Q: The target is a PaaI family thioesterase from Evansella, with this sequence: MNQTFKANELVTVVTENRKPPNCDITLNIQPVKAENGIAEAVWQVDEKFINGVGVAMGGYVASAADITMAYAVSSLLESSESFFSINLQTTFHKPVAVGEAVVEAKVEKKGRKVAYLIAEVKQNGKLAATVHSSVMIINNEE

The starting binder is a nanobody: QVQLQESGGGLVQAGGSLRLSCAASGSITNINTMGWYRQAPGKQREFVAISFYENLNYAGSVKGRFTISRDNAKNTVYLQMNSLEPEDTAVYYCNVFVLGNRYWGQGTQVTVSA

Modelled complex:
Amino acid sequence: MNQTFKANELVTVVTENRKPPNCDITLNIQPVKAENGIAEAVWQVDEKFINGVGVAMGGYVASAADITMAYAVSSLLESSESFFSINLQTTFHKPVAVGEAVVEAKVEKKGRKVAYLIAEVKQNGKLAATVHSSVMIINNEE
Amino acid sequence: QVQLQESGGGLVQAGGSLRLSCAASGSITNINTMGWYRQAPGKQREFVAISFYENLNYAGSVKGRFTISRDNAKNTVYLQMNSLEPEDTAVYYCNVFVLGNRYWGQGTQVTVSA
Repeated sequence: MNQTFKANELVTVVTENRKPPNCDITLNIQPVKAENGIAEAVWQVDEKFINGVGVAMGGYVASAADITMAYAVSSLLESSESFFSINLQTTFHKPVAVGEAVVEAKVEKKGRKVAYLIAEVKQNGKLAATVHSSVMIINNEE
Repeated sequence: QVQLQESGGGLVQAGGSLRLSCAASGSITNINTMGWYRQAPGKQREFVAISFYENLNYAGSVKGRFTISRDNAKNTVYLQMNSLEPEDTAVYYCNVFVLGNRYWGQGTQVTVSA
């Protein structure tokens, strides 16, 4: 039942209204833009994501950014390419509460085999988190 | 393009019920996300309920009283509103996402009198 994507086809969730990967659905992350190394998603933060002190758990915040960054990098990949994360580093500025948040991601720099990604999680117009990631780009056809 | 037609608003006494409907039309199939937001006078538009694939999500203030449902064959989303309170008074907006675009209805007024 699970559908997998070629890495360059993840953007078709936005451009062709395809069903997203299970992780997007589980986390209530809806991508709304994925082109030219830029992605945007709307995150509906539900009560199930709230930790014991009343704010969204940081791992979910990082995951929302990680998902959105995958769309950004997908928009720059060729059909033979895939990628995987080398790191994921999150700086938390403000808590995220129940409600709508917006995640914006971009490929900041793309080298031959490594790309550098940044993302911002915003809620109510305020920056809640900044996320950085390096990904390795793999050509499956060698 | 997607066009949204809302209906079902009106005036009701506290404790009453209303059912809102929003039909989406156009050349687009497979509307994945349909939901409801509301805006009371002098307040920002706020989330009420959303259907995102198999997930149903509600604002805390309406949980247990409101039920979202959808009819995918008709591209229609419903909001059953029970046990209405004066604080539920607002313009209710239908919201859908299609092909990376968010669409809004024109809104339907719900007024709950004490």

How does it sit?

A: Every structure and binding outcome here is a computational prediction, and none comes from an assay. Numbering is sequential along each chain, without an antibody scheme.

CDR1 meets target Asn17 and Gln30, while CDR2 lies over target Ile25 and Asn28 through Gln30. In CDR3, Phe97 covers target Val32 and Val42, and Arg102 forms a salt bridge with target Glu100.

Q: The first step is p.Phe52Tyr. What does that substitution do?

A: Binder Phe52, in CDR2, rests against target Ile25, Asn28, Ile29 and Gln30. The variant comes out about level in the prediction, so the starting design remains the incumbent, the best so far. Tyrosine keeps those contacts, reaches target Pro20 and hydrogen-bonds to the Ile29 backbone, but binder Tyr37 loses its bond to target Glu100, perhaps offsetting the gain.

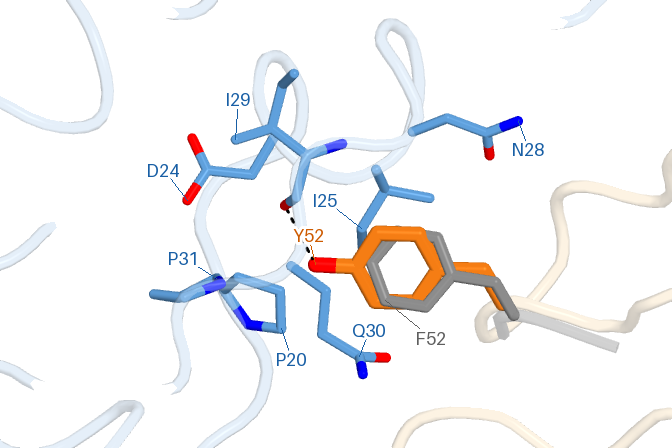
The p.Phe52Tyr site, with the old side chain gray, the new one orange, and target residues including Ile25 and Ile29 blue. Dashes in these pictures mark polar contacts in a single prediction; some don't hold up in repeat predictions, and the text doesn't count them.

Q: What about p.Phe52Gly + p.Arg102Trp?

A: These replace the same ring and the arginine paired with target Glu100. The calculation strongly disfavors the pair and finds no reliable placement for the binder. Losing packing and a charge pair together is a plausible cause, though their shares are unknown.

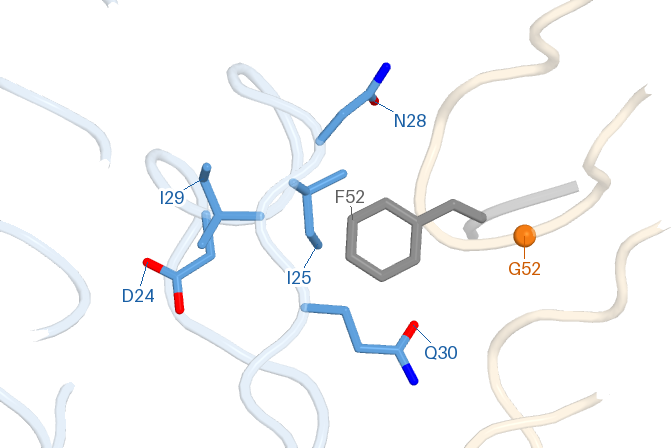
The p.Phe52Gly site near target Ile25 and Asn28, with the variant laid onto the earlier pose.

Q: And p.Asn30Gln + p.Phe52Gln?

A: Binder Asn30, in CDR1, bonds through its backbone to target Asn17, while Phe52 covers the patch around target Ile25. This pair comes out ahead and becomes the incumbent. Binder Gln30 keeps the backbone bond, and Gln52 trades ring packing for a hydrogen bond to the target's Ile29 backbone. An amide may suit that exposed backbone, but neither substitution is tested alone.

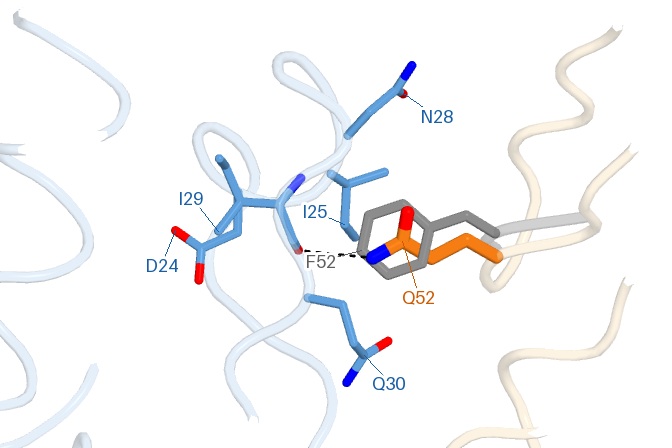
The p.Phe52Gln site beside target Ile25, Ile29 and Gln30.

Q: What happens with p.Gln52Leu?

A: This removes the amide bonded to target Ile29. The prediction hardly moves, and Gln52 stays. Leucine leans on target Ile25 and Asn28 instead, suggesting that nonpolar packing can stand in for the hydrogen bond.

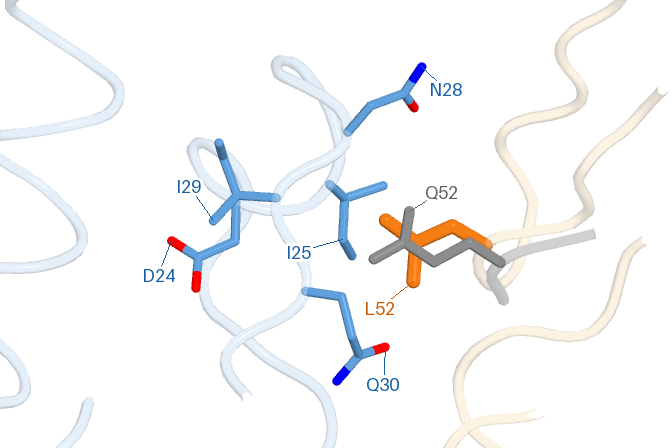
The p.Gln52Leu site with target Ile25, Asn28 and Ile29.

Q: How does p.Gly100Ser fare?

A: Binder Gly100, in CDR3, only grazes target Val14 and Val32. The result is roughly a tie, so glycine is retained. Serine contacts target Lys33 and the binder shifts, gaining CDR1 bonds but losing others, including Gln52's to target Ile29. These changes may cancel.

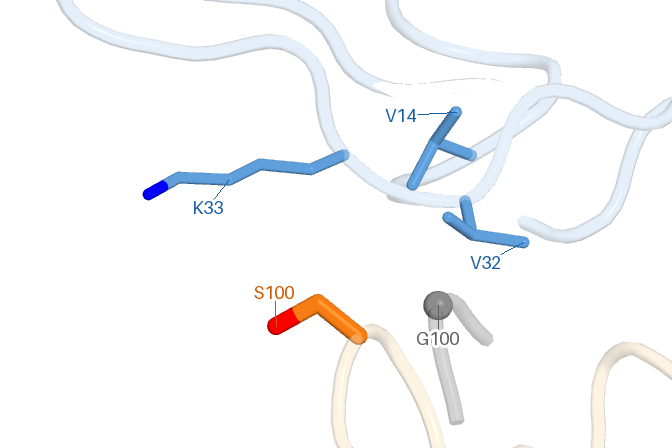
The p.Gly100Ser site with target Val14, Val32 and Lys33.

Q: What of p.Leu99Glu + p.Arg102Lys?

A: In CDR3, Leu99 lies against target Glu16 and Asn17, and Arg102 pairs with target Glu100. The variant falls far behind in the prediction, with no dependable pose. The new carboxylate may be repelled by target Glu16, and lysine may not reproduce arginine's geometry; either could be responsible.

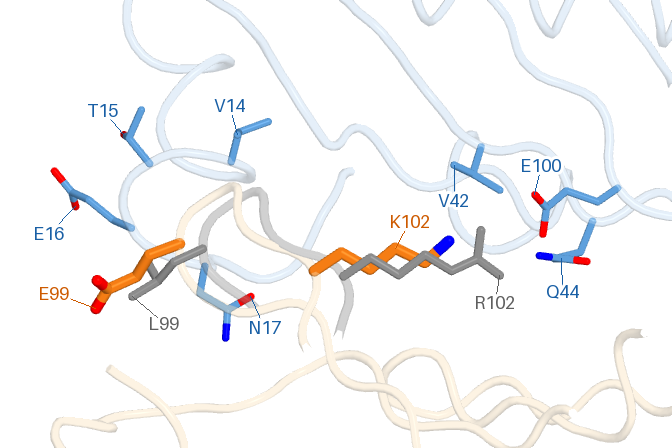
The p.Leu99Glu + p.Arg102Lys sites with target Glu16, Asn17 and Glu100.

Q: What does p.Tyr53Gly do?

A: Binder Tyr53, in CDR2, sits against target Lys19 and Pro20. The calculation favors glycine, which joins the incumbent. Gly53 makes no lasting contact, but the binder resettles: its Gln30 and Asn32 bond to the backbones of target Thr15 and Val14, and its Ile31 backbone bonds to target Asn17. Some earlier contacts go, including Thr33's with target Gln30. Removing the ring probably lets CDR1 seat better.

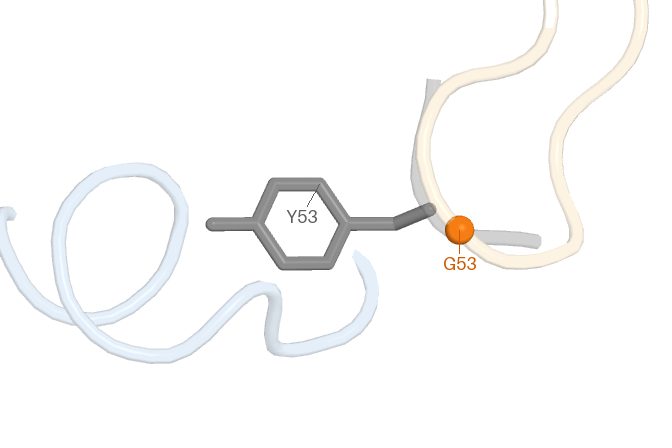
The p.Tyr53Gly site, with the old binder laid onto the new pose.

Q: And p.Asn57Ser?

A: Binder Asn57, in CDR2, touches target Asn28. The calculation has no clear preference, so the incumbent stands. Serine replaces that packing with a hydrogen bond to the same residue, apparently an even exchange.

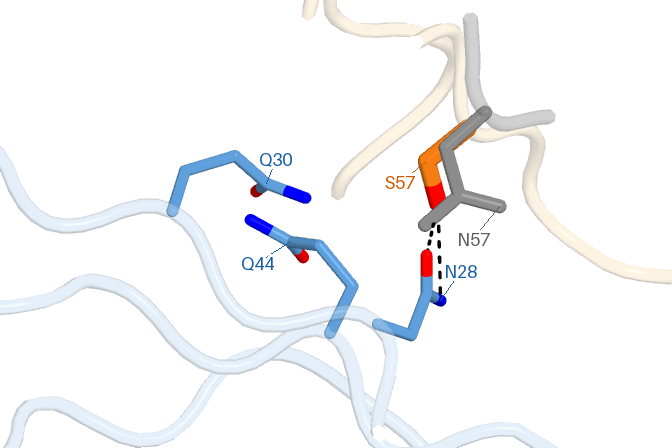
The p.Asn57Ser site with target Asn28, Gln30 and Gln44.

Q: How about p.Gln30Leu + p.Leu56Ile?

A: Binder Gln30 bonds to the target's Thr15 backbone, while Leu56 in CDR2 has no consistent partner. The pair comes out ahead, and both are carried forward. Leu30 lies along target Thr15, Glu16 and Asn17, whereas Ile56 still lacks a partner. Even polar residues offer carbon surface for leucine to cover, which may explain the gain, although an indirect effect of Ile56 remains possible.

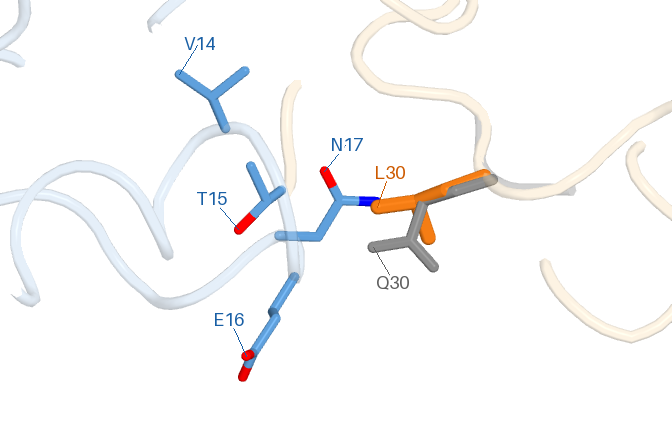
The p.Gln30Leu site against target Thr15, Glu16 and Asn17.

Q: What follows from p.Asn32Ile + p.Thr33Met?

A: In CDR1, Asn32 hydrogen-bonds to target Asn17 and the Val14 backbone, and Thr33 skims target Gln30 and Val32. This step is heavily disfavored by the calculation. Ile32 makes only glancing contacts, while Met33 rests on target Gln30. Isoleucine's side chain cannot hydrogen-bond, a likely cost, but methionine's bulk may matter too.

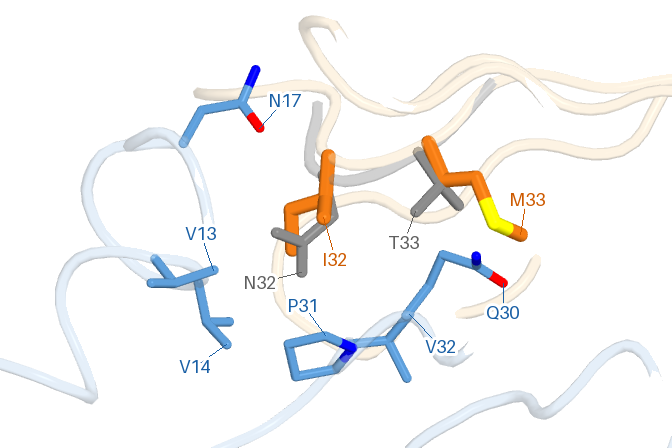
The p.Asn32Ile + p.Thr33Met sites with target Val14, Asn17 and Gln30.

Q: And p.Ile31Met?

A: Binder Ile31, also in CDR1, bonds to target Asn17 through its backbone. Methionine comes out behind in the prediction. That bond survives, so the contacts do not explain the loss.

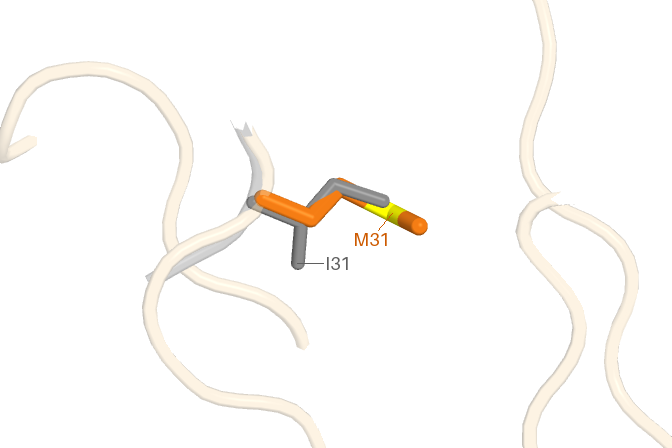
The p.Ile31Met site, with no target residue near enough to draw.

Q: What about p.Asn55Met + p.Phe97Leu?

A: Asn55, in CDR2, touches target Ile25 and Gln30 and bonds to the Ile29 backbone; binder Phe97 covers target Val32 and Val42. The prediction puts this pair far behind, and no trustworthy pose emerges. Methionine lacks the bonding amide, and leucine offers the valines less surface, so either or both could hurt.

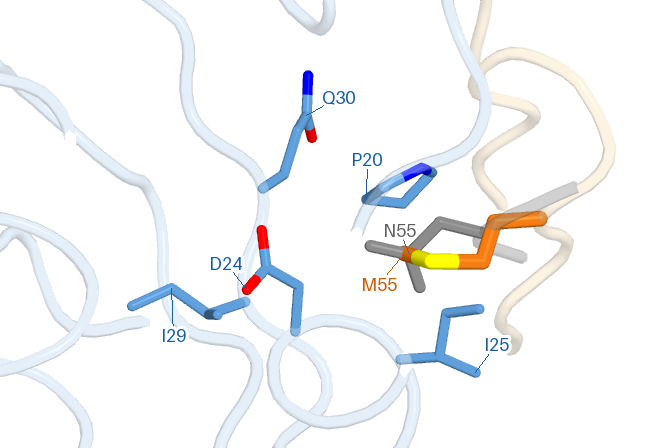
The p.Asn55Met site with target Ile25, Ile29 and Gln30.

Q: How does p.Ile31Phe fare?

A: The incumbent still has Ile31, with its backbone bond to target Asn17. Phenylalanine is strongly disfavored by the calculation. The ring settles on target Lys19 and Ile25 in a shifted pose, and binder Leu30 loses its packing. Together with the methionine result, this suggests that isoleucine's compact, branched shape helps position CDR1.

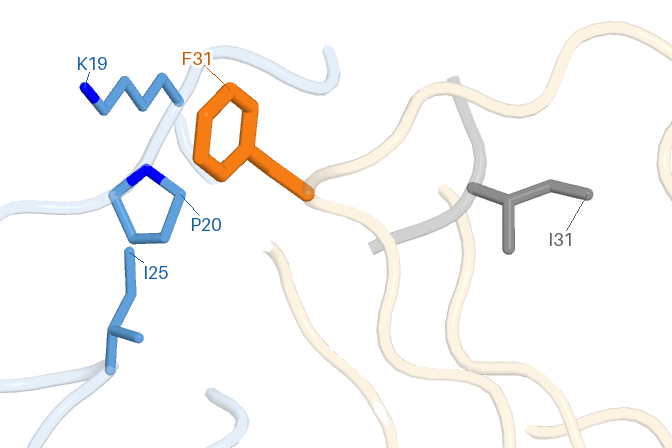
The p.Ile31Phe site near target Lys19, Pro20 and Ile25, with the old binder laid onto the new pose.

Q: What does p.Leu30Ser + p.Asn101Thr do?

A: Binder Leu30 covers target Thr15 through Asn17, while Asn101 in CDR3 has no stable contact. The variant comes out behind and is dropped. Neither new residue holds onto the target, so lost leucine packing is the likelier cause, though it is not isolated.

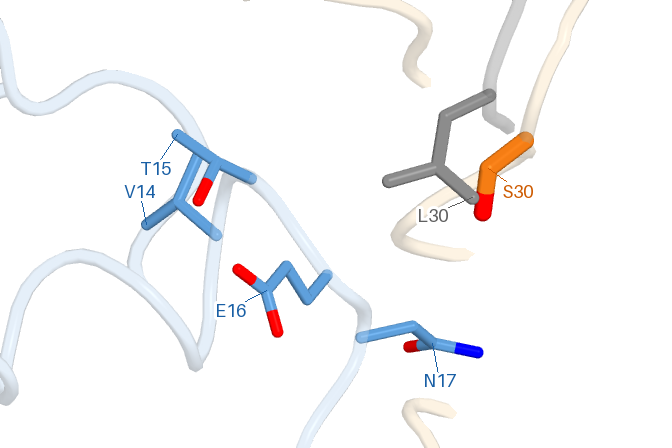
The p.Leu30Ser site with target Thr15, Glu16 and Asn17.

Q: What happens with p.Asn57Ser on the present incumbent?

A: Binder Asn57 now touches target Asn28 and Gln44. This time serine is favored by the calculation and is kept. It preserves both contacts and adds a hydrogen bond to target Gln30. Since it only ties before p.Gln30Leu + p.Leu56Ile, its value may depend on which partner the hydroxyl can reach.

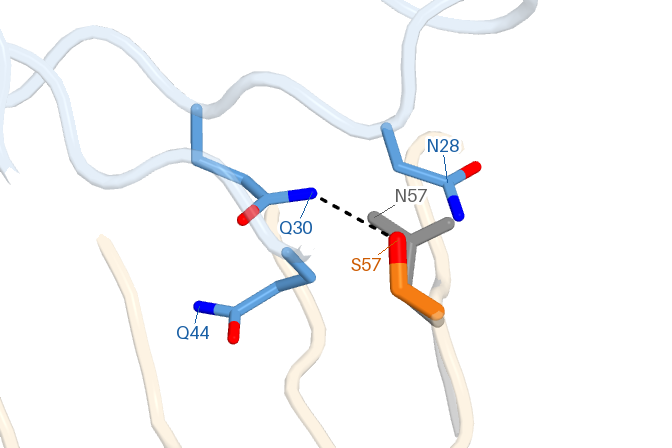
The p.Asn57Ser site among target Asn28, Gln30 and Gln44.

Q: And p.Asn32Arg + p.Tyr58Trp?

A: Binder Asn32 bonds to the target's Val14 backbone, and Tyr58 in CDR2 brushes target Asp46. The pair lands far behind in the prediction. Arg32 reaches target Arg18, Lys19 and the Asn17 backbone, while Trp58 bonds through its backbone to target Asp46. The pose moves and binder Leu30 loses its packing. As with isoleucine, giving up Asn32's bond may be costly, but both cases include a second substitution.

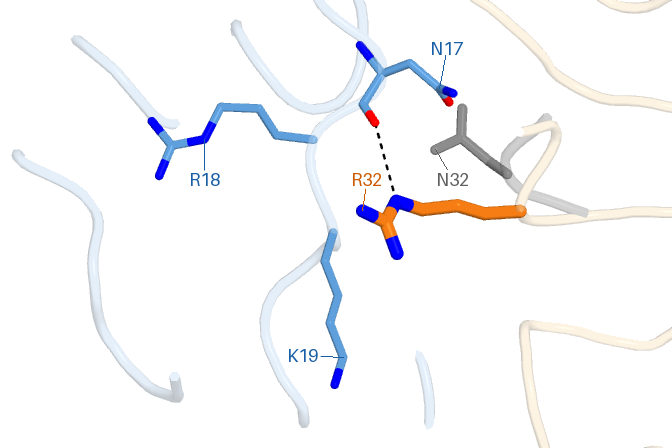
The p.Asn32Arg site near target Asn17, Arg18 and Lys19, with the old binder laid onto the new pose.

Q: Which design is best overall?

A: It carries p.Asn30Leu + p.Phe52Gln + p.Tyr53Gly + p.Leu56Ile + p.Asn57Ser, and comes out far ahead of the start, with a confidently predicted interface. Its sequence is: QVQLQESGGGLVQAGGSLRLSCAASGSITLINTMGWYRQAPGKQREFVAISQGENISYAGSVKGRFTISRDNAKNTVYLQMNSLEPEDTAVYYCNVFVLGNRYWGQGTQVTVSA

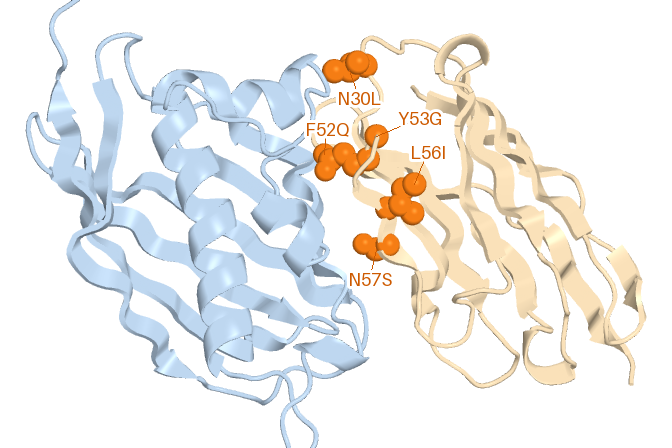
The final complex, with the target pale blue, the binder pale orange, and side chains that differ from the start as orange spheres.

Q: What does this target want from a binder?

A: The predictions favor a CDR1 fitted against target Val14 through Asn17, with leucine at 30 for packing, isoleucine at 31, and asparagine at 32 to bond to the target's backbone. In CDR2 they favor glycine at 53 and neutral polar side chains nearby: Gln52 and Asn55 bond to the backbones of target Pro31 and Ile29, and Ser57 to target Gln30. Position 52 appears fairly tolerant.

The favored design also keeps aromatic Phe97 over target Val32 and Val42, and Tyr37 and Arg102 on target Glu100. Binder Glu54 and Lys63 form salt bridges with target Lys19 and Asp46.

The predictions argue against longer or bulkier residues at binder position 31. Less certainly, because the evidence comes from pairs, they disfavor shrinking Leu30 or Phe97, replacing Asn32, Asn55 or Arg102, and placing an acid beside target Glu16.